# Fitting a helical minibinder to a putative Se/S carrier domain

How can a pair of helices cover a surface that mixes oily side chains with polar and charged ones? This site offers leucines, a phenylalanine, a histidine and a glutamate on a helical stretch, along with methionines, a proline and a threonine on strands. A binder has to shield the hydrocarbon from water without crowding it or leaving polar groups buried and unpaired. The target is a putative Se/S carrier protein-like domain-containing protein from Bacillota, and the sequence may be one domain of it.

Target sequence: MSEYIATFHTHLSALLTFEALRGRGMEARMMPVPRALSSSCGTCVRYTAPYACQDLLDRDWEAVYGCRGEDYTCLYTAEEP

Starting binder: NSVKEYVRILRKKLREVKEEIEEFERRGDLGEQYRWLRFLYKNLFALYKITKRRLRREERNHHQ

Backbone model:
């Protein structure tokens, strides 16, 4: 199990992702985006899962970070058109 | 995702956030986390109003 933060373009996208992750039985919470991270929306989802769960992110996700305490590593960024 | 489902999701989350806000108020914890919860509530509530208005419009059209 690893810990992740996903960032989003909108509060709705964050909420929809939060609900999807919880619906799959994962520990997830909505929280303010840490100051060390840059995001279009001030709300992110922090979750614990066996993988990054890109398939469960709302289509308007922005980035996914791996977390070790307060240390963040950008793992994925959404493709731009 | 249907408009009905969005309204349900928003309503549920608004209830949860309001309960958290009230807990912070009871213990006098009015710092950054509390302010973020108020901001989140405001944004979700605005979206809820828009979405609920859209749902009522769709229901009127369906009943006609």
């Amino acid at each position: 199990m690893s810990e992740y933060i996903a960032t989003f373009h909108t509060h709705l996208s964050a909420l929809l992702t939060f609900e999807a992750l919880r619906g799959r039985g994962m520990e997830a919470r909505m929280m303010p985006v840490p100051r060390a991270l840059s995001s279009s929306c001030g709300t992110c989802v922090r979750y614990t899962a066996p993988y990054a769960c890109q398939d469960l992110l709302d289509r308007d996700w922005e980035a996914v970070y791996g977390c070790r305490g307060e240390d963040y590593t950008c793992l994925y960024t959404a493709e731009e058109p | 995702n249907s408009v009905k489902e969005y309204v349900r999701i928003l309503r549920k989350k608004l209830r949860e956030v309001k309960e958290e806000i009230e807990e912070f108020e009871r213990r006098g914890d009015l710092g950054e986390q509390y302010r973020w919860l108020r901001f989140l509530y405001k944004n979700l509530f605005a979206l809820y109003k828009i979405t609920k208005r859209r749902l009522r419009r769709e229901e009127r059209n369906h009943h006609q």

All structures here are computed, and every change in binding reflects how a prediction rates a variant's interface, with nothing measured. Each design is made from and compared with the template, the best design so far. Mutations are always in the binder, and target residues are identified as such.

## Design 1: W36→L

Q: What happens when W36→L replaces a tryptophan on helix 2 with leucine?

A: The mutation is predicted to weaken binding greatly. W36 lies against the target's strand residues M30, M31, P32 and T43 and forms a hydrogen bond to that threonine. With leucine, the binder cannot be placed reliably. Leucine has neither the broad ring nor its NH group, and both losses plausibly matter. The starting binder remains the template.

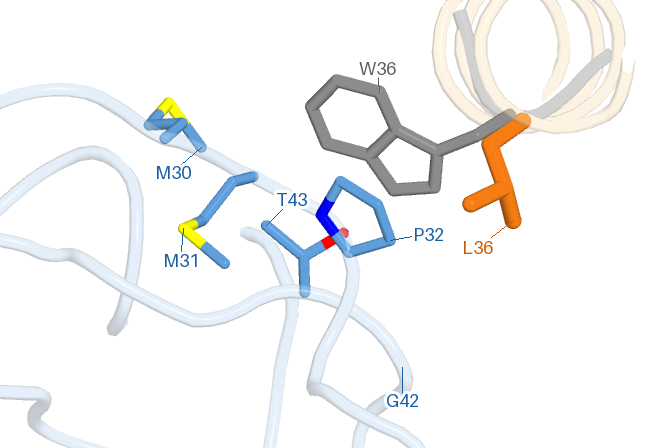
W36→L overlaid on the template's pose, with the old side chain gray, the new one orange, and target M30, M31, P32, G42 and T43 blue. Only one of the repeated predictions is pictured each time, with dashes for its possible hydrogen bonds; the text counts only contacts that most of the models share.

## Design 2: E16→Q

Q: E16→Q turns an acid on helix 1 into a neutral amide of similar size. How does the design fare?

A: It comes out ahead in the prediction and becomes the template. E16 only grazes target R22, and Q16 has no consistent partner on the target. These contacts do not explain the gain, since removing a negative charge near an arginine would ordinarily give up some attraction.

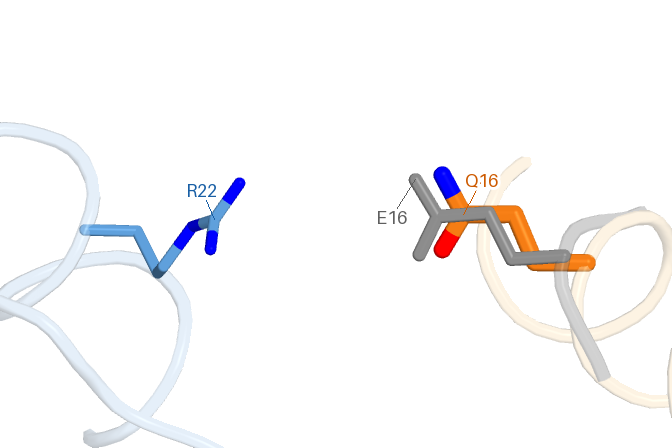
E16→Q shown with target R22.

## Design 3: K13→M + N43→Y

Q: What follows from pairing K13→M on helix 1 with N43→Y on helix 2?

A: The pair is expected to reduce affinity sharply and is dropped. In the template, K13 rests against target L15 and M30, while N43 meets target H11. The variant has no dependable docked arrangement. Methionine removes a charge and tyrosine puts a large ring in place of a small amide, so either could be responsible.

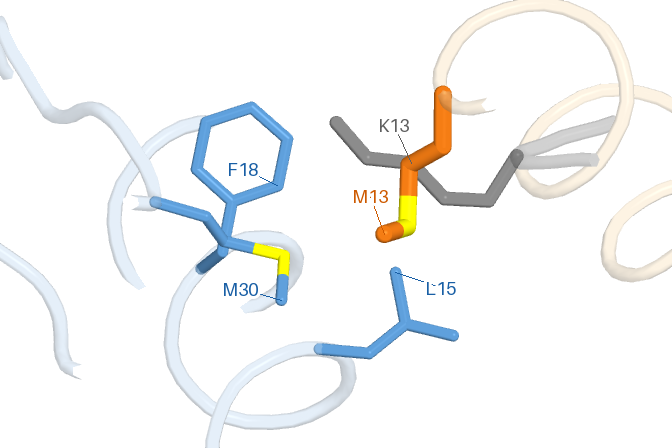
K13→M beside target L15, F18 and M30.

## Design 4: K13→M + W36→L

Q: How does the binder respond to two nonaromatic, hydrophobic replacements, K13→M + W36→L?

A: This design falls far behind in the prediction, and the template stands. The mutations alter both the K13 contact with target L15 and M30 and the tryptophan's hold on the target strands, and no clear binding mode emerges. W36→L alone is very damaging in design 1, so it may suffice here, leaving methionine's effect unknown.

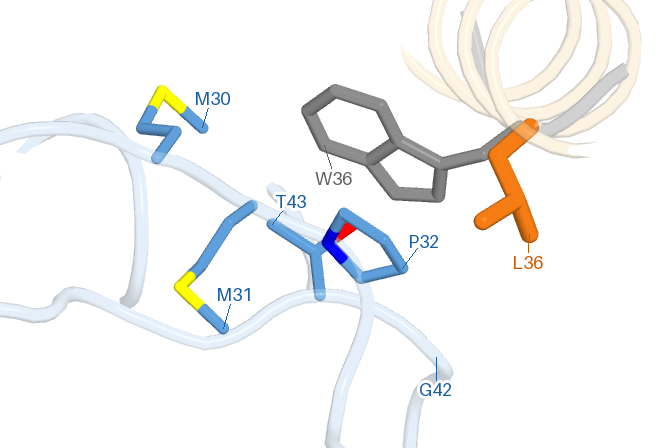
W36→L superimposed on the template's pose, with target M30, M31, P32, G42 and T43.

## Design 5: R35→E + N43→Q

Q: On helix 2, R35→E reverses a charge and N43→Q lengthens an amide by one carbon. What is the result?

A: Together they are predicted to destabilize the complex severely, and neither is kept. R35 has no lasting contact with the target, whereas N43 sits against target H11. The variant's placement is uncertain. Glutamine may fit poorly beside the histidine, or the charge reversal may act at a distance or within the binder.

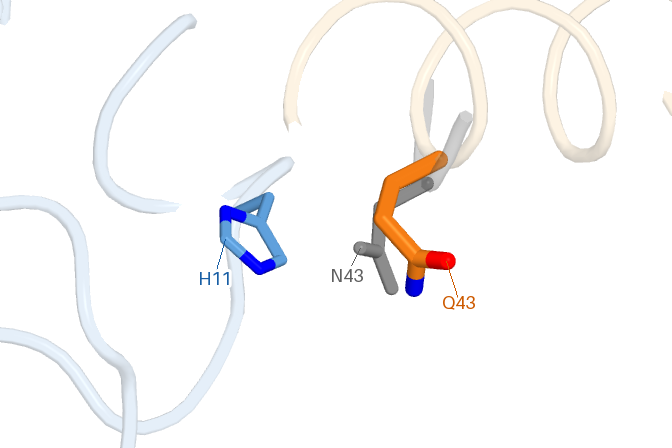
N43→Q next to target H11.

## Design 6: W36→L

Q: What does W36→L do alone on the template that carries Q16?

A: Again it is predicted to impair binding severely, and it is set aside. The tryptophan's contacts with target M30, M31, P32 and T43 give way to an unresolved interface. Glutamine on the other helix apparently cannot make up for the missing ring and hydrogen bond.

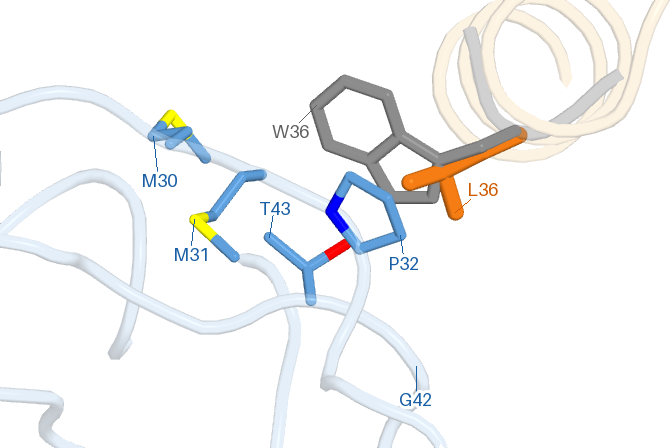
W36→L laid over the template's pose, among target M30, M31, P32, G42 and T43.

## Design 7: W36→F

Q: How does a smaller aromatic side chain, introduced by W36→F, compare?

A: Phenylalanine is expected to reduce affinity, though less drastically than leucine, so W36 stays. F36 still lies against target M30, M31, P32 and T43, but it cannot make the hydrogen bond, and binder K13 loses contact with target M30. A flat ring seems to preserve much of the fit, with tryptophan's larger surface or its NH adding more.

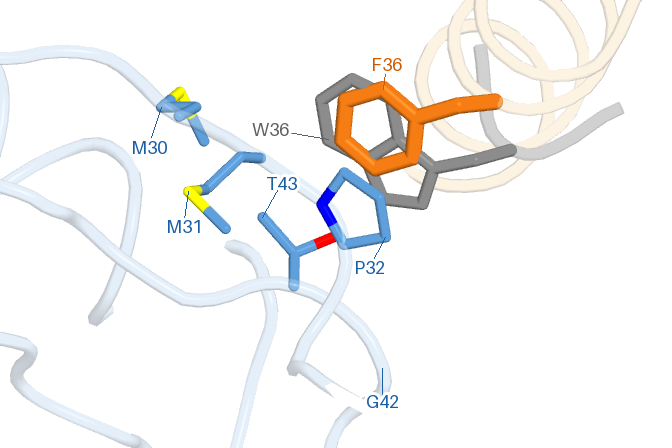
W36→F against target M30, M31, P32, G42 and T43.

## Design 8: L44→G

Q: What is the effect of L44→G on helix 2?

A: The prediction puts this design far behind the template, which is retained. L44 touches target H11, and with glycine the binder finds no convincing position. Glycine removes the contacting side chain and also makes a helix less stable, so the cost could come from packing, folding or both.

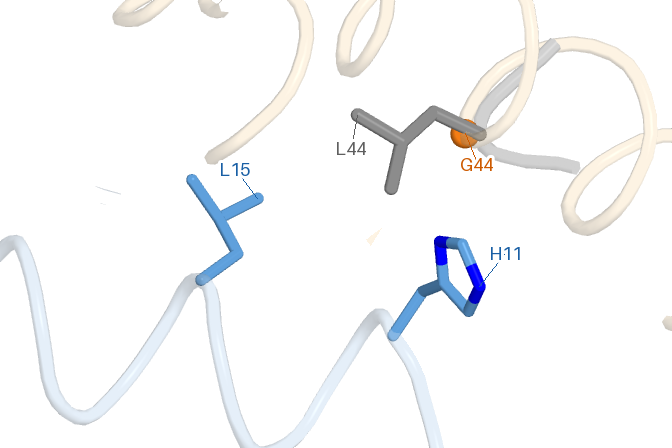
L44→G near target H11 and L15.

## Design 9: K13→L + F39→R

Q: K13→L takes a positive charge from helix 1, and F39→R adds one to helix 2. How does the exchange turn out?

A: It is predicted to weaken binding greatly and is not carried forward. Beforehand, K13 contacts target L15 and M30, and F39 contacts target H11. Afterwards, no contacts can be assigned with confidence. Arginine may be costly to bury beside the histidine, or branched leucine may fit poorly at position 13, and this design cannot separate the two.

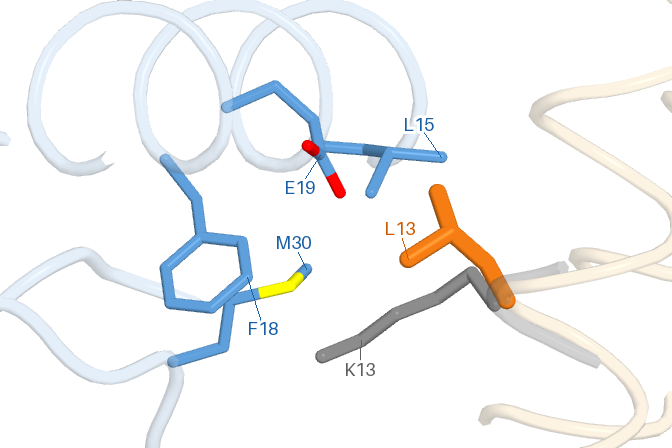
K13→L overlaid on the template's pose, with target L15, F18, E19 and M30.

## Design 10: L47→K

Q: Where does L47→K, a lysine on helix 2, leave the design?

A: Far behind in the prediction, so the template keeps its leucine. L47 makes a hydrocarbon contact with target L12, while the lysine variant has no trustworthy bound position. A likely reason is that a charged amine must shed water to approach a leucine, which offers it no polar partner in return.

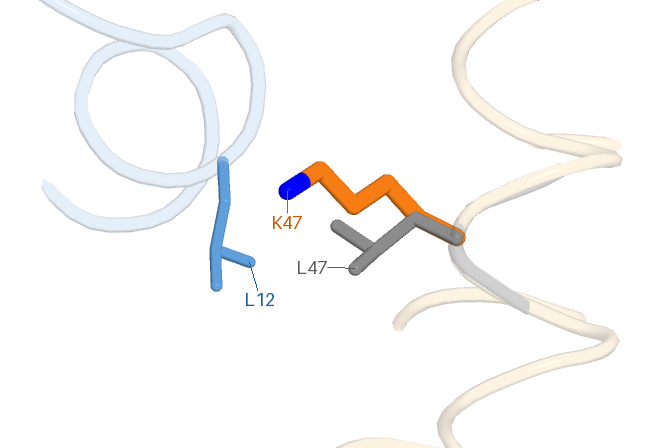
L47→K superimposed on the template's pose beside target L12.

## Design 11: K13→H

Q: What happens when K13→H is the only mutation?

A: Histidine is predicted to destabilize the complex greatly and is rejected. The flexible chain of K13 lies along target L15 and M30, but with H13 the docking becomes indeterminate. A rigid, polar ring may be hard to accommodate against these nonpolar side chains.

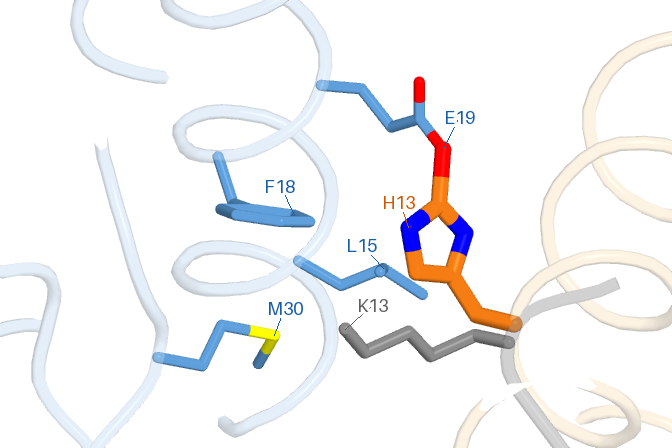
K13→H with target L15, F18, E19 and M30.

## Design 12: W36→V

Q: How does the compact, branched side chain from W36→V perform?

A: The mutation is expected to reduce affinity steeply, leaving the template unchanged. W36 spans target M30, M31, P32 and T43, whereas the valine variant yields no reliable complex. Valine is probably too short to cover that surface, and its side chain cannot form a hydrogen bond.

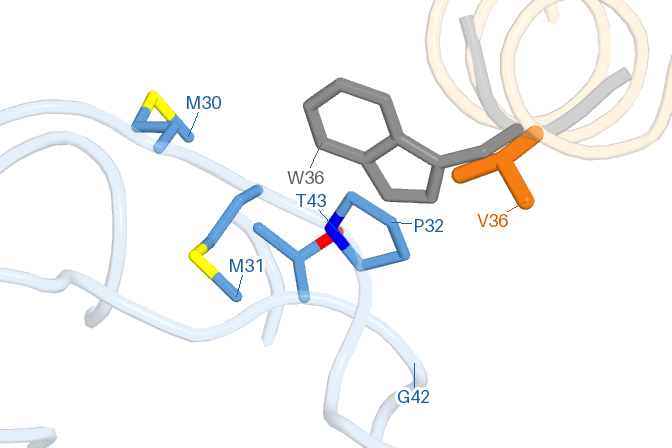
W36→V placed on the template's pose, with target M30, M31, P32, G42 and T43.

## Design 13: Y6→I

Q: Y6→I exchanges an aromatic residue early in helix 1 for a smaller aliphatic one. What follows?

A: It is predicted to strengthen binding greatly, and this design becomes the template. Y6 leans on target L16, while I6 only brushes target L12. Elsewhere, binder I9 gains a contact with target E19. Since isoleucine itself touches so little, the benefit may come from removing a bulky ring and letting helix 1 settle differently.

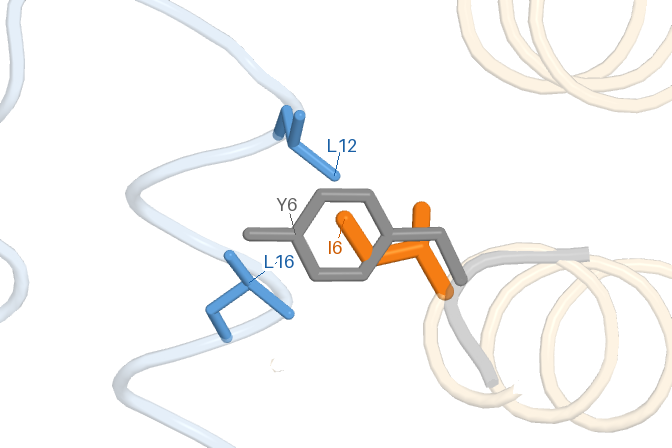
Y6→I alongside target L12 and L16.

## Design 14: F39→N + L47→A

Q: What comes of shrinking two helix 2 side chains with F39→N + L47→A?

A: The pair is expected to enhance affinity substantially, and both mutations enter the template. F39 rests on target H11, which N39 scarcely reaches, and A47 keeps the contact that leucine makes with target L12.

The surroundings shift too. Binder I9 gains target L16, binder L10 gains target L12, and binder L44 gains target H11. Binder K12 loses a salt bridge to target E19, and W36 no longer presses against target T43, although their hydrogen bond persists. Smaller side chains may let the helices seat more favorably, but neither mutation can be credited alone.

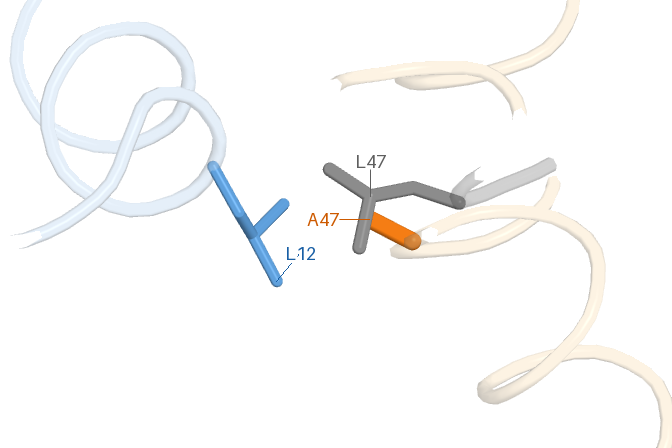
L47→A next to target L12.

## Design 15: W36→Y + L40→Y

Q: W36→Y + L40→Y puts tyrosines on successive turns of helix 2. How do they fare?

A: They are predicted to impair binding heavily, and the template holds. W36 covers target M30, M31 and P32 and hydrogen-bonds to target T43, while L40 meets target H11. The double mutant lacks a well-defined interface. Tyrosine positions its donor differently from tryptophan and is bulkier than leucine, so either site could be at fault.

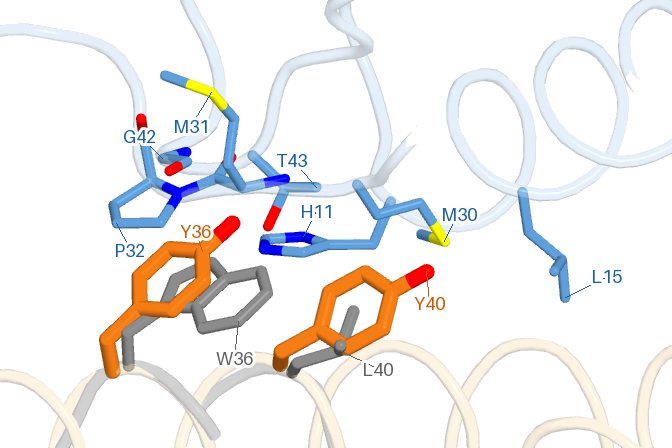
W36→Y + L40→Y overlaid on the template's pose, with target H11, L15, M30, M31, P32, G42 and T43.

## Design 16: W36→L

Q: With I6, N39 and A47 now in place, what does W36→L do?

A: Once more the design lands far behind in the prediction, and W36 is retained. The ring's contacts with target M30, M31 and P32 and its hydrogen bond to target T43 are replaced by no credible arrangement. The same outcome on three templates suggests a lasting dependence on this ring.

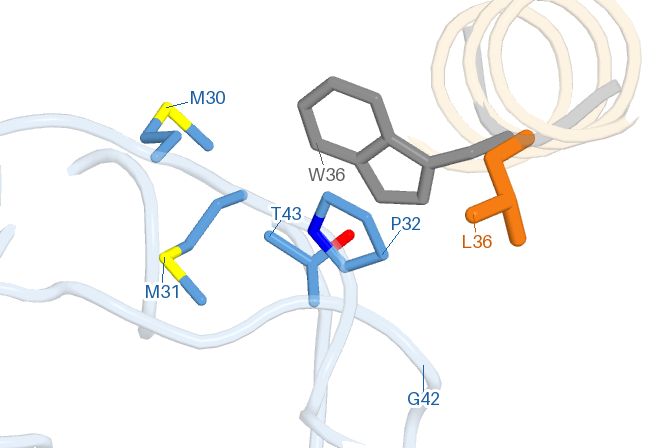
W36→L mapped onto the template's pose, with target M30, M31, P32, G42 and T43.

## Design 17: I9→L + L44→F

Q: I9→L moves a branch point on helix 1, and L44→F adds a ring on helix 2. What is the net effect?

A: The combination is predicted to weaken binding and is not adopted. I9 touches target L15, L16 and E19, of which L9 keeps only the glutamate. F44 retains the leucine's contacts with target H11 and L15 and adds target M30. Binder W36 and L40 both gain packing against target T43, while A47 loses target L12. Contact appears to shift from the target's helix toward its strands, perhaps a poor trade, though each mutation's share is unknown.

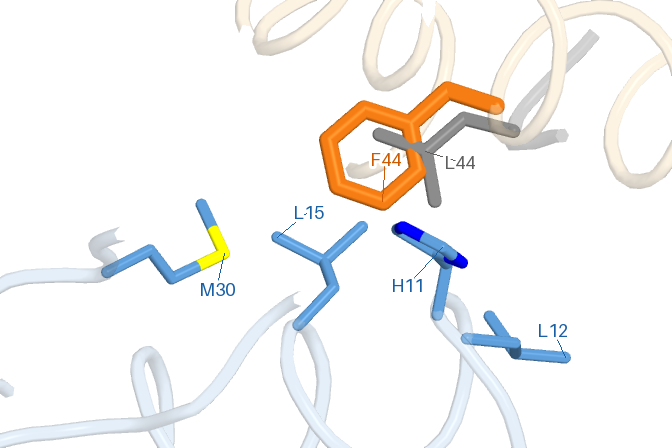
L44→F among target H11, L12, L15 and M30.

## Design 18: K13→A

Q: What happens when K13→A trims the lysine to a methyl group?

A: Predicted binding is essentially unchanged, and the template keeps K13. Alanine touches target L15 as lysine does, and binder K12 regains its salt bridge with target E19. On this template, neither length nor charge seems necessary at position 13, although the restored salt bridge could mask a loss.

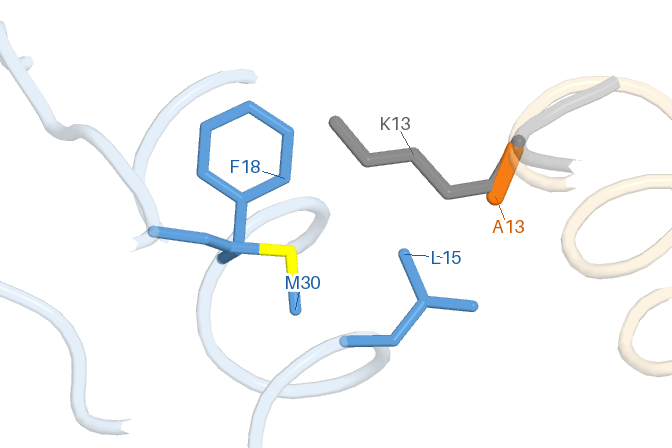
K13→A with target L15, F18 and M30.

## The resulting binder: Y6→I + E16→Q + F39→N + L47→A

Design 14 is the best overall. It comes out far ahead of the starting binder in the prediction, and its interface is modelled with confidence.

Final sequence: NSVKEIVRILRKKLRQVKEEIEEFERRGDLGEQYRWLRNLYKNLFAAYKITKRRLRREERNHHQ

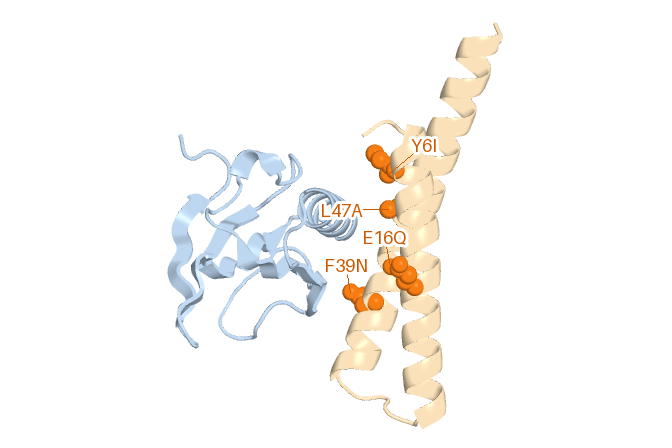
The whole final complex, with the target pale blue, the binder pale orange and the side chains that differ from the start as orange spheres.

## What this target wants from a binder

The predictions favor tryptophan at binder position 36, covering target M30, M31 and P32 and hydrogen-bonding to target T43. Phenylalanine is a poorer substitute, and leucine and valine are far poorer.

Along the target's helix, they favor aliphatic side chains. Binder I9 and L10 together cover target L12, L15, L16 and E19, while binder L40 and L44 join the small amide of N43 around target H11. Position 13 meets target L15 and accepts lysine or alanine in the final setting.

Around this core, the predictions prefer less bulk: isoleucine at 6, and asparagine at 39 together with alanine at 47. They also prefer glutamine to glutamate at 16, for no evident structural reason. They argue against histidine at 13, glycine at 44 and lysine at 47. Larger residues at 40, 43 and 44 also warrant caution, though these appear only in paired mutations.